Designing a nanobody against a Tox-REase-5 domain-containing protein

The target, from Mycobacterium paragordonae: MPYQGQISGMERPPSGYLPEYVEINPQTGLPVDYDGHVLRGPREVFLEAKDGFRGLAFAPDNSYWLSRAEGAVGQATRQLDALPEGAVLEWHVSDPYGAAALRELFDSNGLYDVTVIYTPKL

The starting nanobody: EVQLVESGGGLVQPGGSLRLSCTASGMDFDDYYMGWYRQAPGNQRELAATIGDLGVRIYADSVKGRFTISRDKNTVYLQMNSLKPEDTAVYYCHLRVKLGKGSDEDYWGQGTQVTVSS

Backbone model:
Amino acid sequence: MPYQGQISGMERPPSGYLPEYVEINPQTGLPVDYDGHVLRGPREVFLEAKDGFRGLAFAPDNSYWLSRAEGAVGQATRQLDALPEGAVLEWHVSDPYGAAALRELFDSNGLYDVTVIYTPKL
Amino acid sequence: EVQLVESGGGLVQPGGSLRLSCTASGMDFDDYYMGWYRQAPGNQRELAATIGDLGVRIYADSVKGRFTISRDKNTVYLQMNSLKPEDTAVYYCHLRVKLGKGSDEDYWGQGTQVTVSS
């Protein structure tokens, strides 16, 4: 996906998405994928790219968007659980309404440690 | 046969609190959303809050921070705090069962009146 490459700084093969950064949840032993990983000063930043999510703001009771909301909360939860101590998790969202809706969704579900950032598509 | 039994509505002053409950019976509860829609006179029925079988909570913008949805097995609760006159409506328990391939089945309770009046 072009947006995922924009956020991570990497190109993906045409056959699908290949997560580049995998951490192991220390409590479950299960792997968790992130789209990217960078250093900002001494801080590790793990990156997740989400293209769109506008419908979460405007059609939250639609079955498709309910499913996407559940998926997002599940993914962010697993990502936070496996996040190395001292690292941060950023979700970059290509739609400003989608970003706002995801921030509110995460707050409503106790996921305060995800930083949600609107990052326009190039 | 699916049955939804609601309770907890009533009359309350602005700033007050109410707790709604709804118990579902007569079905498997895999892959579902259960929650509350509300309808004021002259308006369309709108989502207030819903919770999925995996525990993800979704709220309408108008109730965020004031309402909390929770679930214990086949019973969902809506804790409504800091109630405002605009929350006045009939609140319907709602169950949506995902049948796969984009097919859903919706079930509704009889509704319970919530009135917020100064």
């Amino acid at each position: 996906m072009p947006y995922q490459g924009q956020i991570s700084g990497m190109e993906r093969p045409p056959s699908g998405y290949l997560p580049e950064y995998v951490e192991i949840n220390p409590q479950t032993g299960l792997p968790v994928d992130y789209d990217g990983h960078v250093l900002r000063g001494p801080r590790e930043v793990f990156l997740e790219a989400k293209d769109g999510f506008r419908g979460l703001a405007f059609a939250p009771d639609n079955s498709y968007w309910l499913s996407r909301a559940e998926g997002a909360v599940g993914q962010a939860t697993r990502q936070l659980d496996a996040l190395p101590e001292g690292a941060v998790l950023e979700w970059h969202v290509s739609d400003p309404y989608g970003a706002a809706a995801l921030r509110e969704l995460f707050d409503s579900n106790g996921l305060y440690d995800v930083t949600v950032i609107y990052t326009p598509k190039l | 046969e699916v049955q939804l039994v609601e309770s907890g509505g009533g009359l309350v002053q602005p700033g007050g609190s109410l707790r709604l409950s709804c118990t579902a019976s007569g079905m498997d509860f895999d892959d579902y959303y259960m929650g509350w829609y509300r309808q004021a006179p002259g308006n369309q029925r709108e989502l207030a809050a819903t919770i999925g079988d995996l525990g993800v909570r979704i709220y309408a913008d108008s109730v965020k921070g004031r309402f909390t949805i929770s679930r214990d097995k086949n019973t969902v609760y809506l804790q409504m705090n800091s109630l405002k006159p605009e929350d006045t409506a009939v609140y319907y328990c709602h169950l949506r069962v995902k049948l796969g391939k984009g097919s859903d089945e919706d079930y509704w309770g009889q509704g319970t009146q919530v009135t917020v009046s100064s």

The target site comprises loop residues P60, D61 and N62 and helical residues S63, L66, A69, E70, V73, E104, L105, S108 and N109. The binder meets it with its framework and three variable loops (CDRs). Numbering is sequential along each chain, and substitutions always belong to the binder. Every structure and outcome here is computed from a model of the interface, not measured. Each step modifies the reference, the best design so far.

1. What happens when CDR2 receives T50K and I58L? Predicted affinity decreases sharply. Binder T50 grazes target L66 in the reference, while binder I58 rests against target L66 and A69. The variant has no reliable bound pose, perhaps because lysine brings charge to a hydrophobic patch.

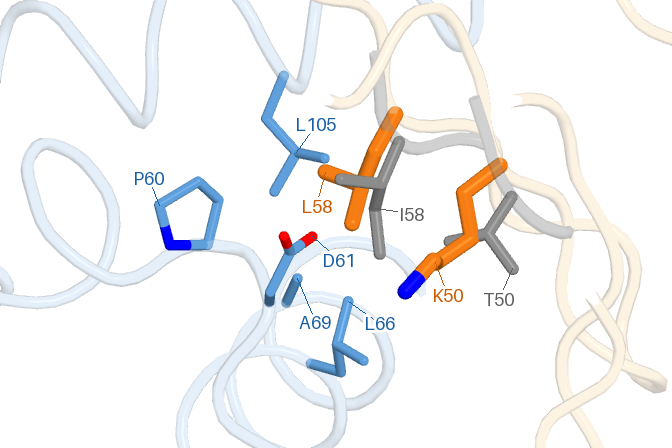
T50K and I58L beside target P60, L66 and A69, with old side chains gray, new ones orange and target residues blue. Each close-up shows one of several predicted models, with close polar atoms joined by dashes; some don't hold up in repeat predictions, and the text doesn't count them.

2. How do Y33V and R96Y fare? They bring a large decrease in predicted affinity. Binder Y33, in CDR1, lies against target L66 and E70 and hydrogen-bonds to the latter. Binder R96, in CDR3, hydrogen-bonds to target S63 and the target D61 backbone. Valine may be too small to replace the ring, but the variant's placement is uncertain.

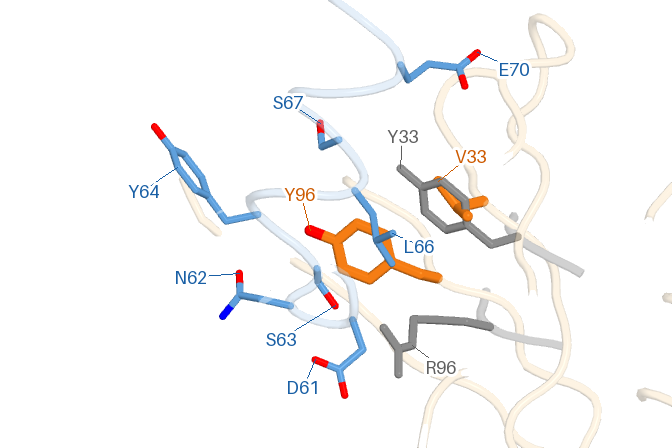
Y33V and R96Y near target D61, S63, L66 and E70.

3. What about Y33R with Y59I? Predicted affinity decreases steeply. Arginine could in principle pair with target E70, but the binder gives up rings that touch target L66 and S108, and no dependable pose emerges.

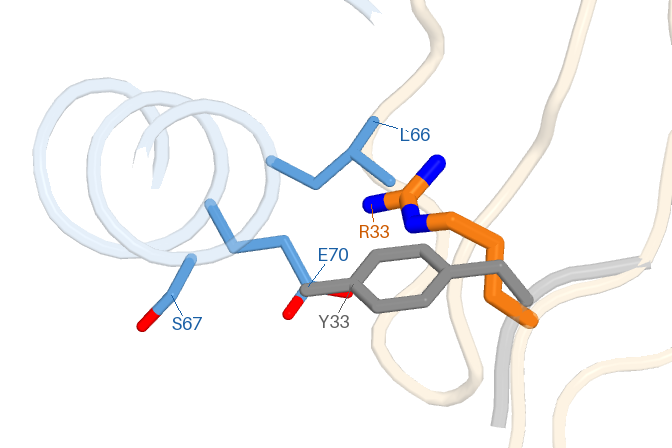
Y33R, overlaid on the reference pose, near target L66, S67 and E70.

4. What follows from R57K and R96S? A large decrease in predicted affinity follows, with no trustworthy pose. Binder R57, in CDR2, bonds to target N109 through its backbone, which lysine could also do. Shortening binder R96 is therefore the likelier cause, though neither substitution is tested alone.

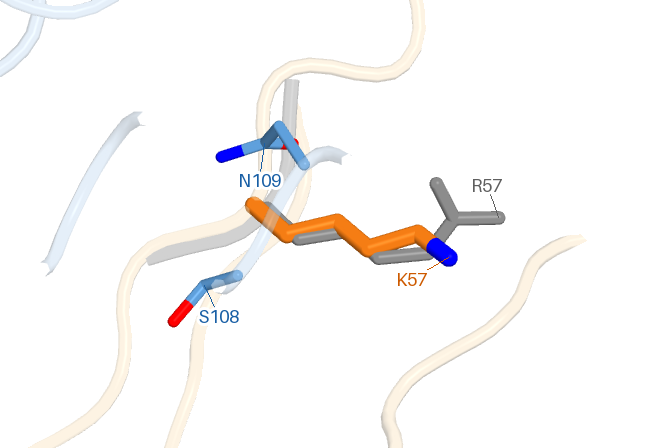
R57K, overlaid on the reference pose, near target S108 and N109.

5. How does the binder respond to Y33K and V56I? Its predicted affinity decreases greatly. Binder V56, in CDR2, sits against target E70 and V73. Extra bulk there or loss of the binder Y33 ring could explain why the variant cannot be placed reliably.

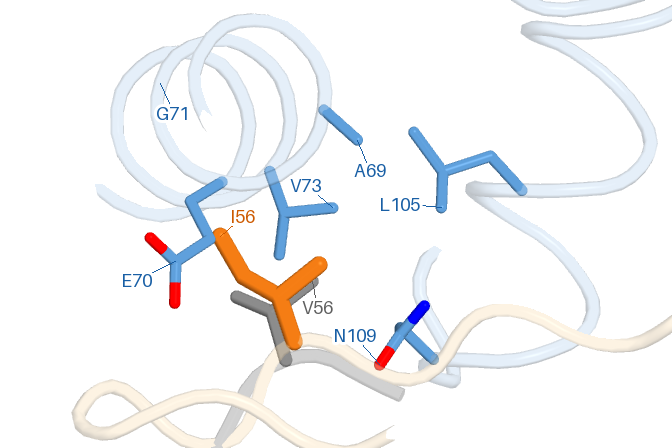
V56I, overlaid on the reference pose, near target A69, E70 and V73.

6. What do G55N and D104N do? Predicted affinity decreases sharply. Binder G55 skims target N109, and binder D104, in CDR3, hydrogen-bonds to target S63. Asparagine offers neither glycine's backbone freedom nor aspartate's charge, but without a credible pose the cause stays open.

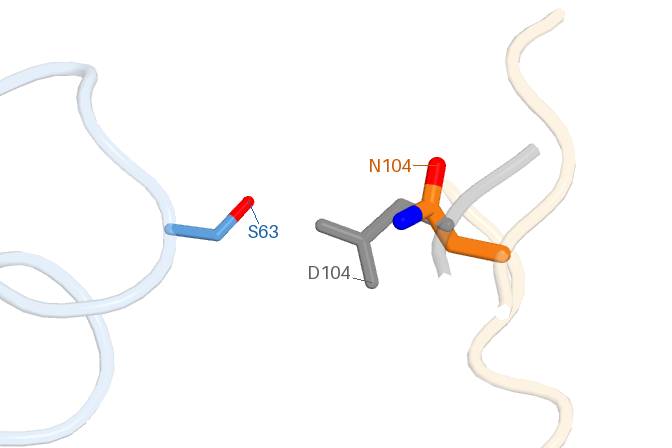
D104N, overlaid on the reference pose, near target S63.

7. What comes of D28T and Y33W in CDR1? Predicted affinity increases, and this variant replaces the starting design as the reference. Binder position 28 has no stable target contact either way, which points to tryptophan. Its broad ring may cover target L66 and E70 better, even without tyrosine's hydrogen bond. The surroundings also shift: binder L54 now leans on target E70, while binder I58 loses its packing and binder K98 its salt bridge to target E70.

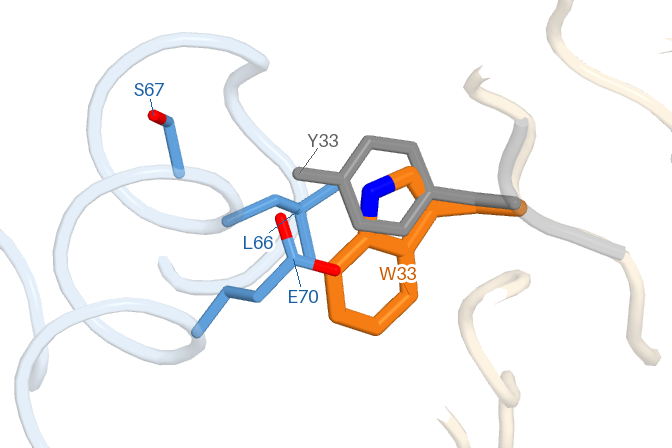
Y33W beside target L66, S67 and E70.

8. Where do R57L and R96H lead? Predicted affinity decreases. Binder L57 keeps the backbone bond to target N109 and adds packing there. Binder H96, however, loses the bond to target D61 and only brushes target S63 and L66, probably too little to compensate.

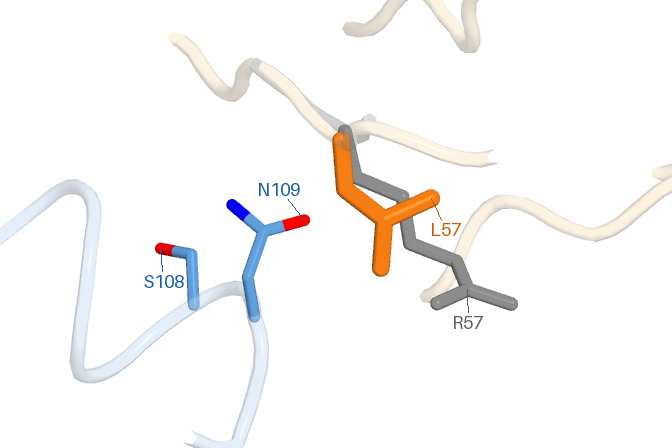
R57L beside target S108 and N109.

9. What if R57L comes with K98S instead? The decrease in predicted affinity is large, and the pose is unresolved. Binder K98 only grazes target S67 in the reference, and leucine can keep the backbone bond to target N109, so the contacts do not explain this result.

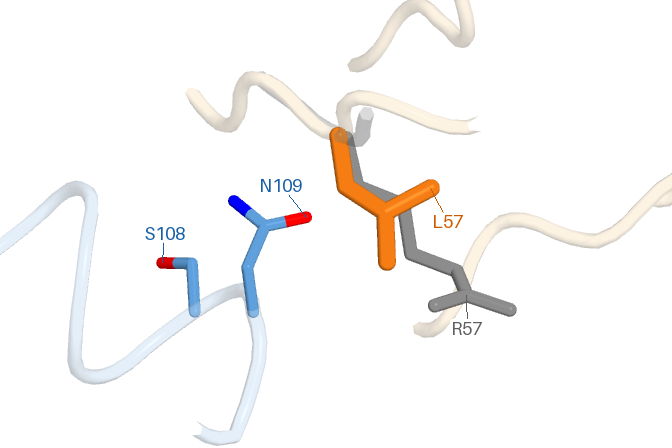
R57L, overlaid on the reference pose, near target S108 and N109.

10. How does CDR2 take R57G and I58G? Predicted affinity decreases steeply. In the reference, binder R57 bonds to target N109, and binder I58 lightly touches target P60, L66, A69 and L105. Adjacent glycines may loosen this segment and leave a gap, consistent with the lack of a reliable pose.

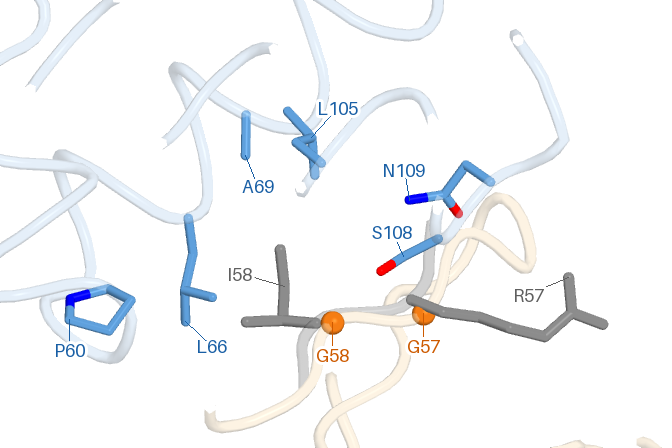
R57G and I58G, overlaid on the reference pose, near target P60, L66, A69 and N109.

11. What is the effect of D53S with G100A? Predicted affinity increases, and both substitutions enter the reference. Binder D53, in CDR2, holds a negative charge near target E70, whereas serine is neutral and makes no lasting contact. Binder position 100 has no stable contact before or after, so relief of charge repulsion is the likeliest explanation.

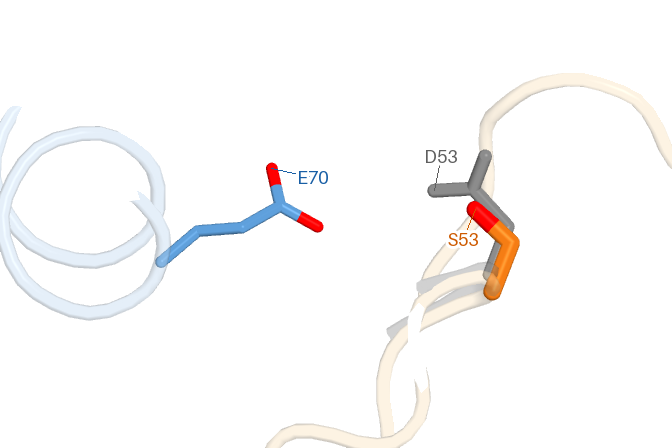
D53S near target E70.

12. How do I58F and D104I compare with this reference? Predicted affinity decreases greatly. Binder F58 gains packing against target L56, P60 and L66, but binder I104 cannot keep the side-chain hydrogen bond to target S63. A bond from binder framework residue Y37 to target D61 also disappears. The polar losses may outweigh the added packing.

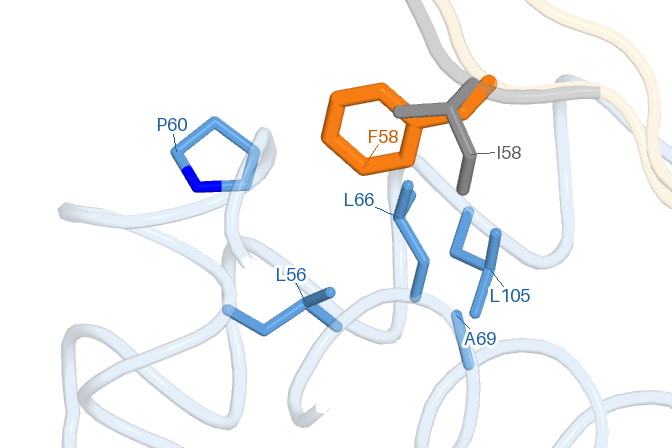
I58F beside target L56, P60 and L66.

13. What happens with L54E and D104H? Predicted affinity decreases sharply. Binder position 54 trades packing on target E70 for a like charge beside it, and binder H104 loses the bond to target S63. Both plausibly hurt, even though binder R96 gains a bond to that serine.

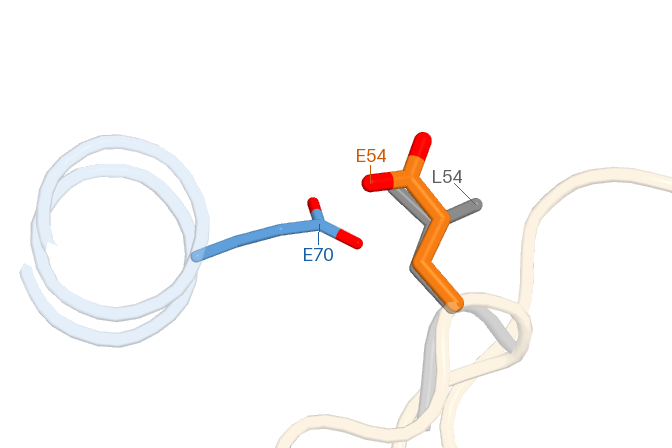
L54E beside target E70.

14. What about V56N with D104Y? There is a large decrease in predicted affinity, and no convincing pose. Polar asparagine may suit target V73 less well than valine does, while tyrosine may be too bulky to reproduce aspartate's bond to target S63.

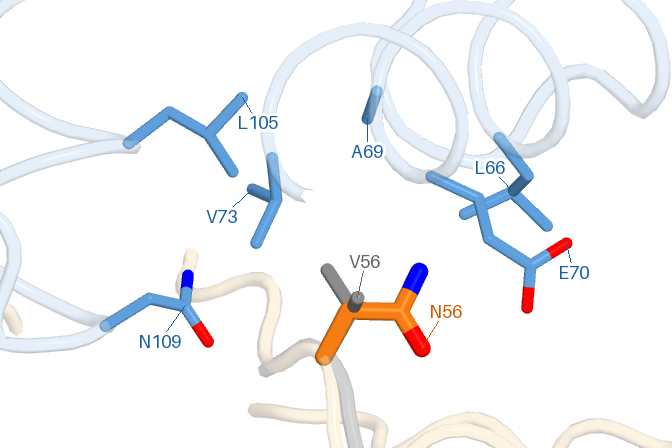
V56N, overlaid on the reference pose, near target A69, E70 and V73.

15. How do V56W and R96H fare together? Predicted affinity decreases steeply, and the binder's placement is uncertain. Tryptophan may crowd target E70 and V73 where valine fits, and histidine may again forfeit the bond to target D61.

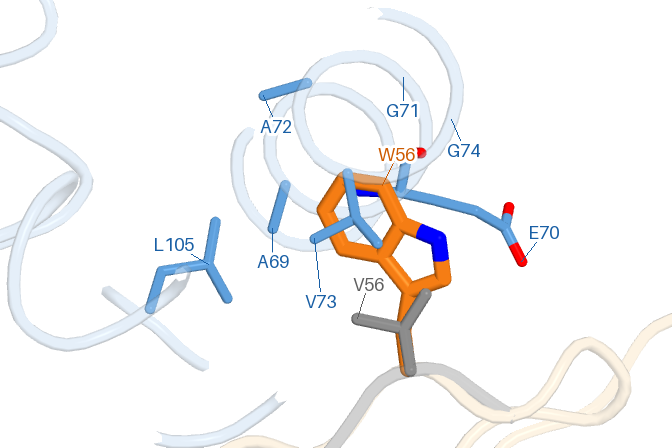
V56W, overlaid on the reference pose, near target E70, V73 and G74.

16. What results from T50L and R96F? Predicted affinity is essentially unchanged, so the reference stays. Binder L50 lightly touches target D61 and L66. Binder F96 exchanges the bond to target D61 for packing on target S63 and L66. Binder L47 also loses its packing on target D61, and binder D104 its bond to target S63. The new contacts may roughly balance these losses.

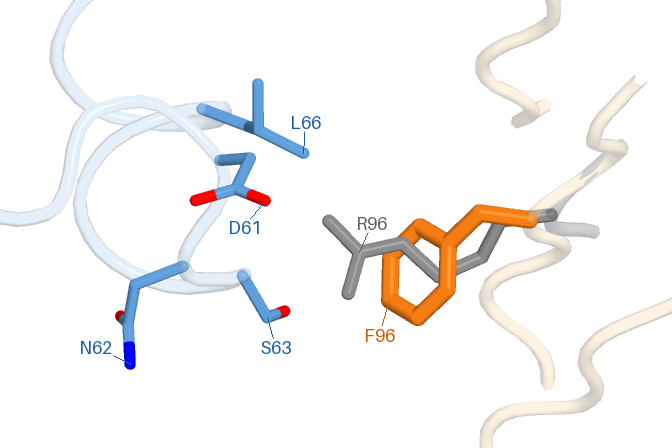
R96F beside target D61, S63 and L66.

The best design comes from step 11 and carries D28T, Y33W, D53S and G100A. Its interface is modelled with confidence, and its predicted affinity is far higher than the starting design's.

Its sequence: EVQLVESGGGLVQPGGSLRLSCTASGMTFDDYWMGWYRQAPGNQRELAATIGSLGVRIYADSVKGRFTISRDKNTVYLQMNSLKPEDTAVYYCHLRVKLAKGSDEDYWGQGTQVTVSS

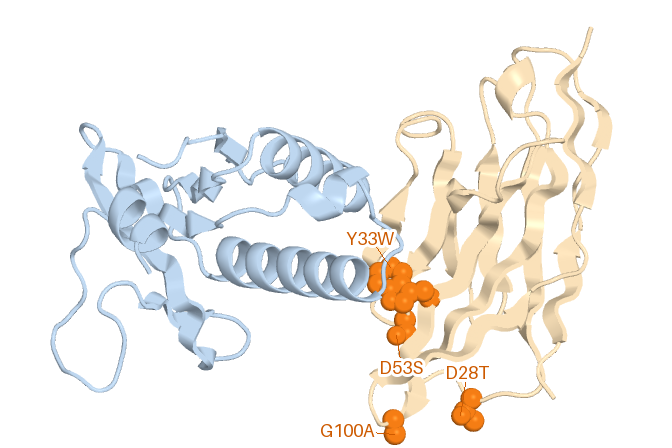
The final complex, with the target pale blue, the binder pale orange and the side chains changed from the start as orange spheres.

Around target L66, E70 and V73, the predictions favor a broad aromatic ring at binder position 33, a neutral residue at 53, leucine at 54 and compact valine at 56. They disfavor acidic side chains near target E70. Because substitutions come in pairs, each positional preference is an inference.

Elsewhere, the favored design keeps binder Y37, L47 and R96 against target D61, binder D104 bonded to target S63, and the binder R57 backbone bonded to target N109. Binder Y59 rests on target S108, and binder K64 forms a salt bridge with target E104. Phenylalanine at binder position 96 is tolerated alongside T50L, even without the hydrogen bond from binder D104. Otherwise, the predictions argue against replacing binder R96 or D104, removing the ring at 33, or putting glycines at 57 and 58.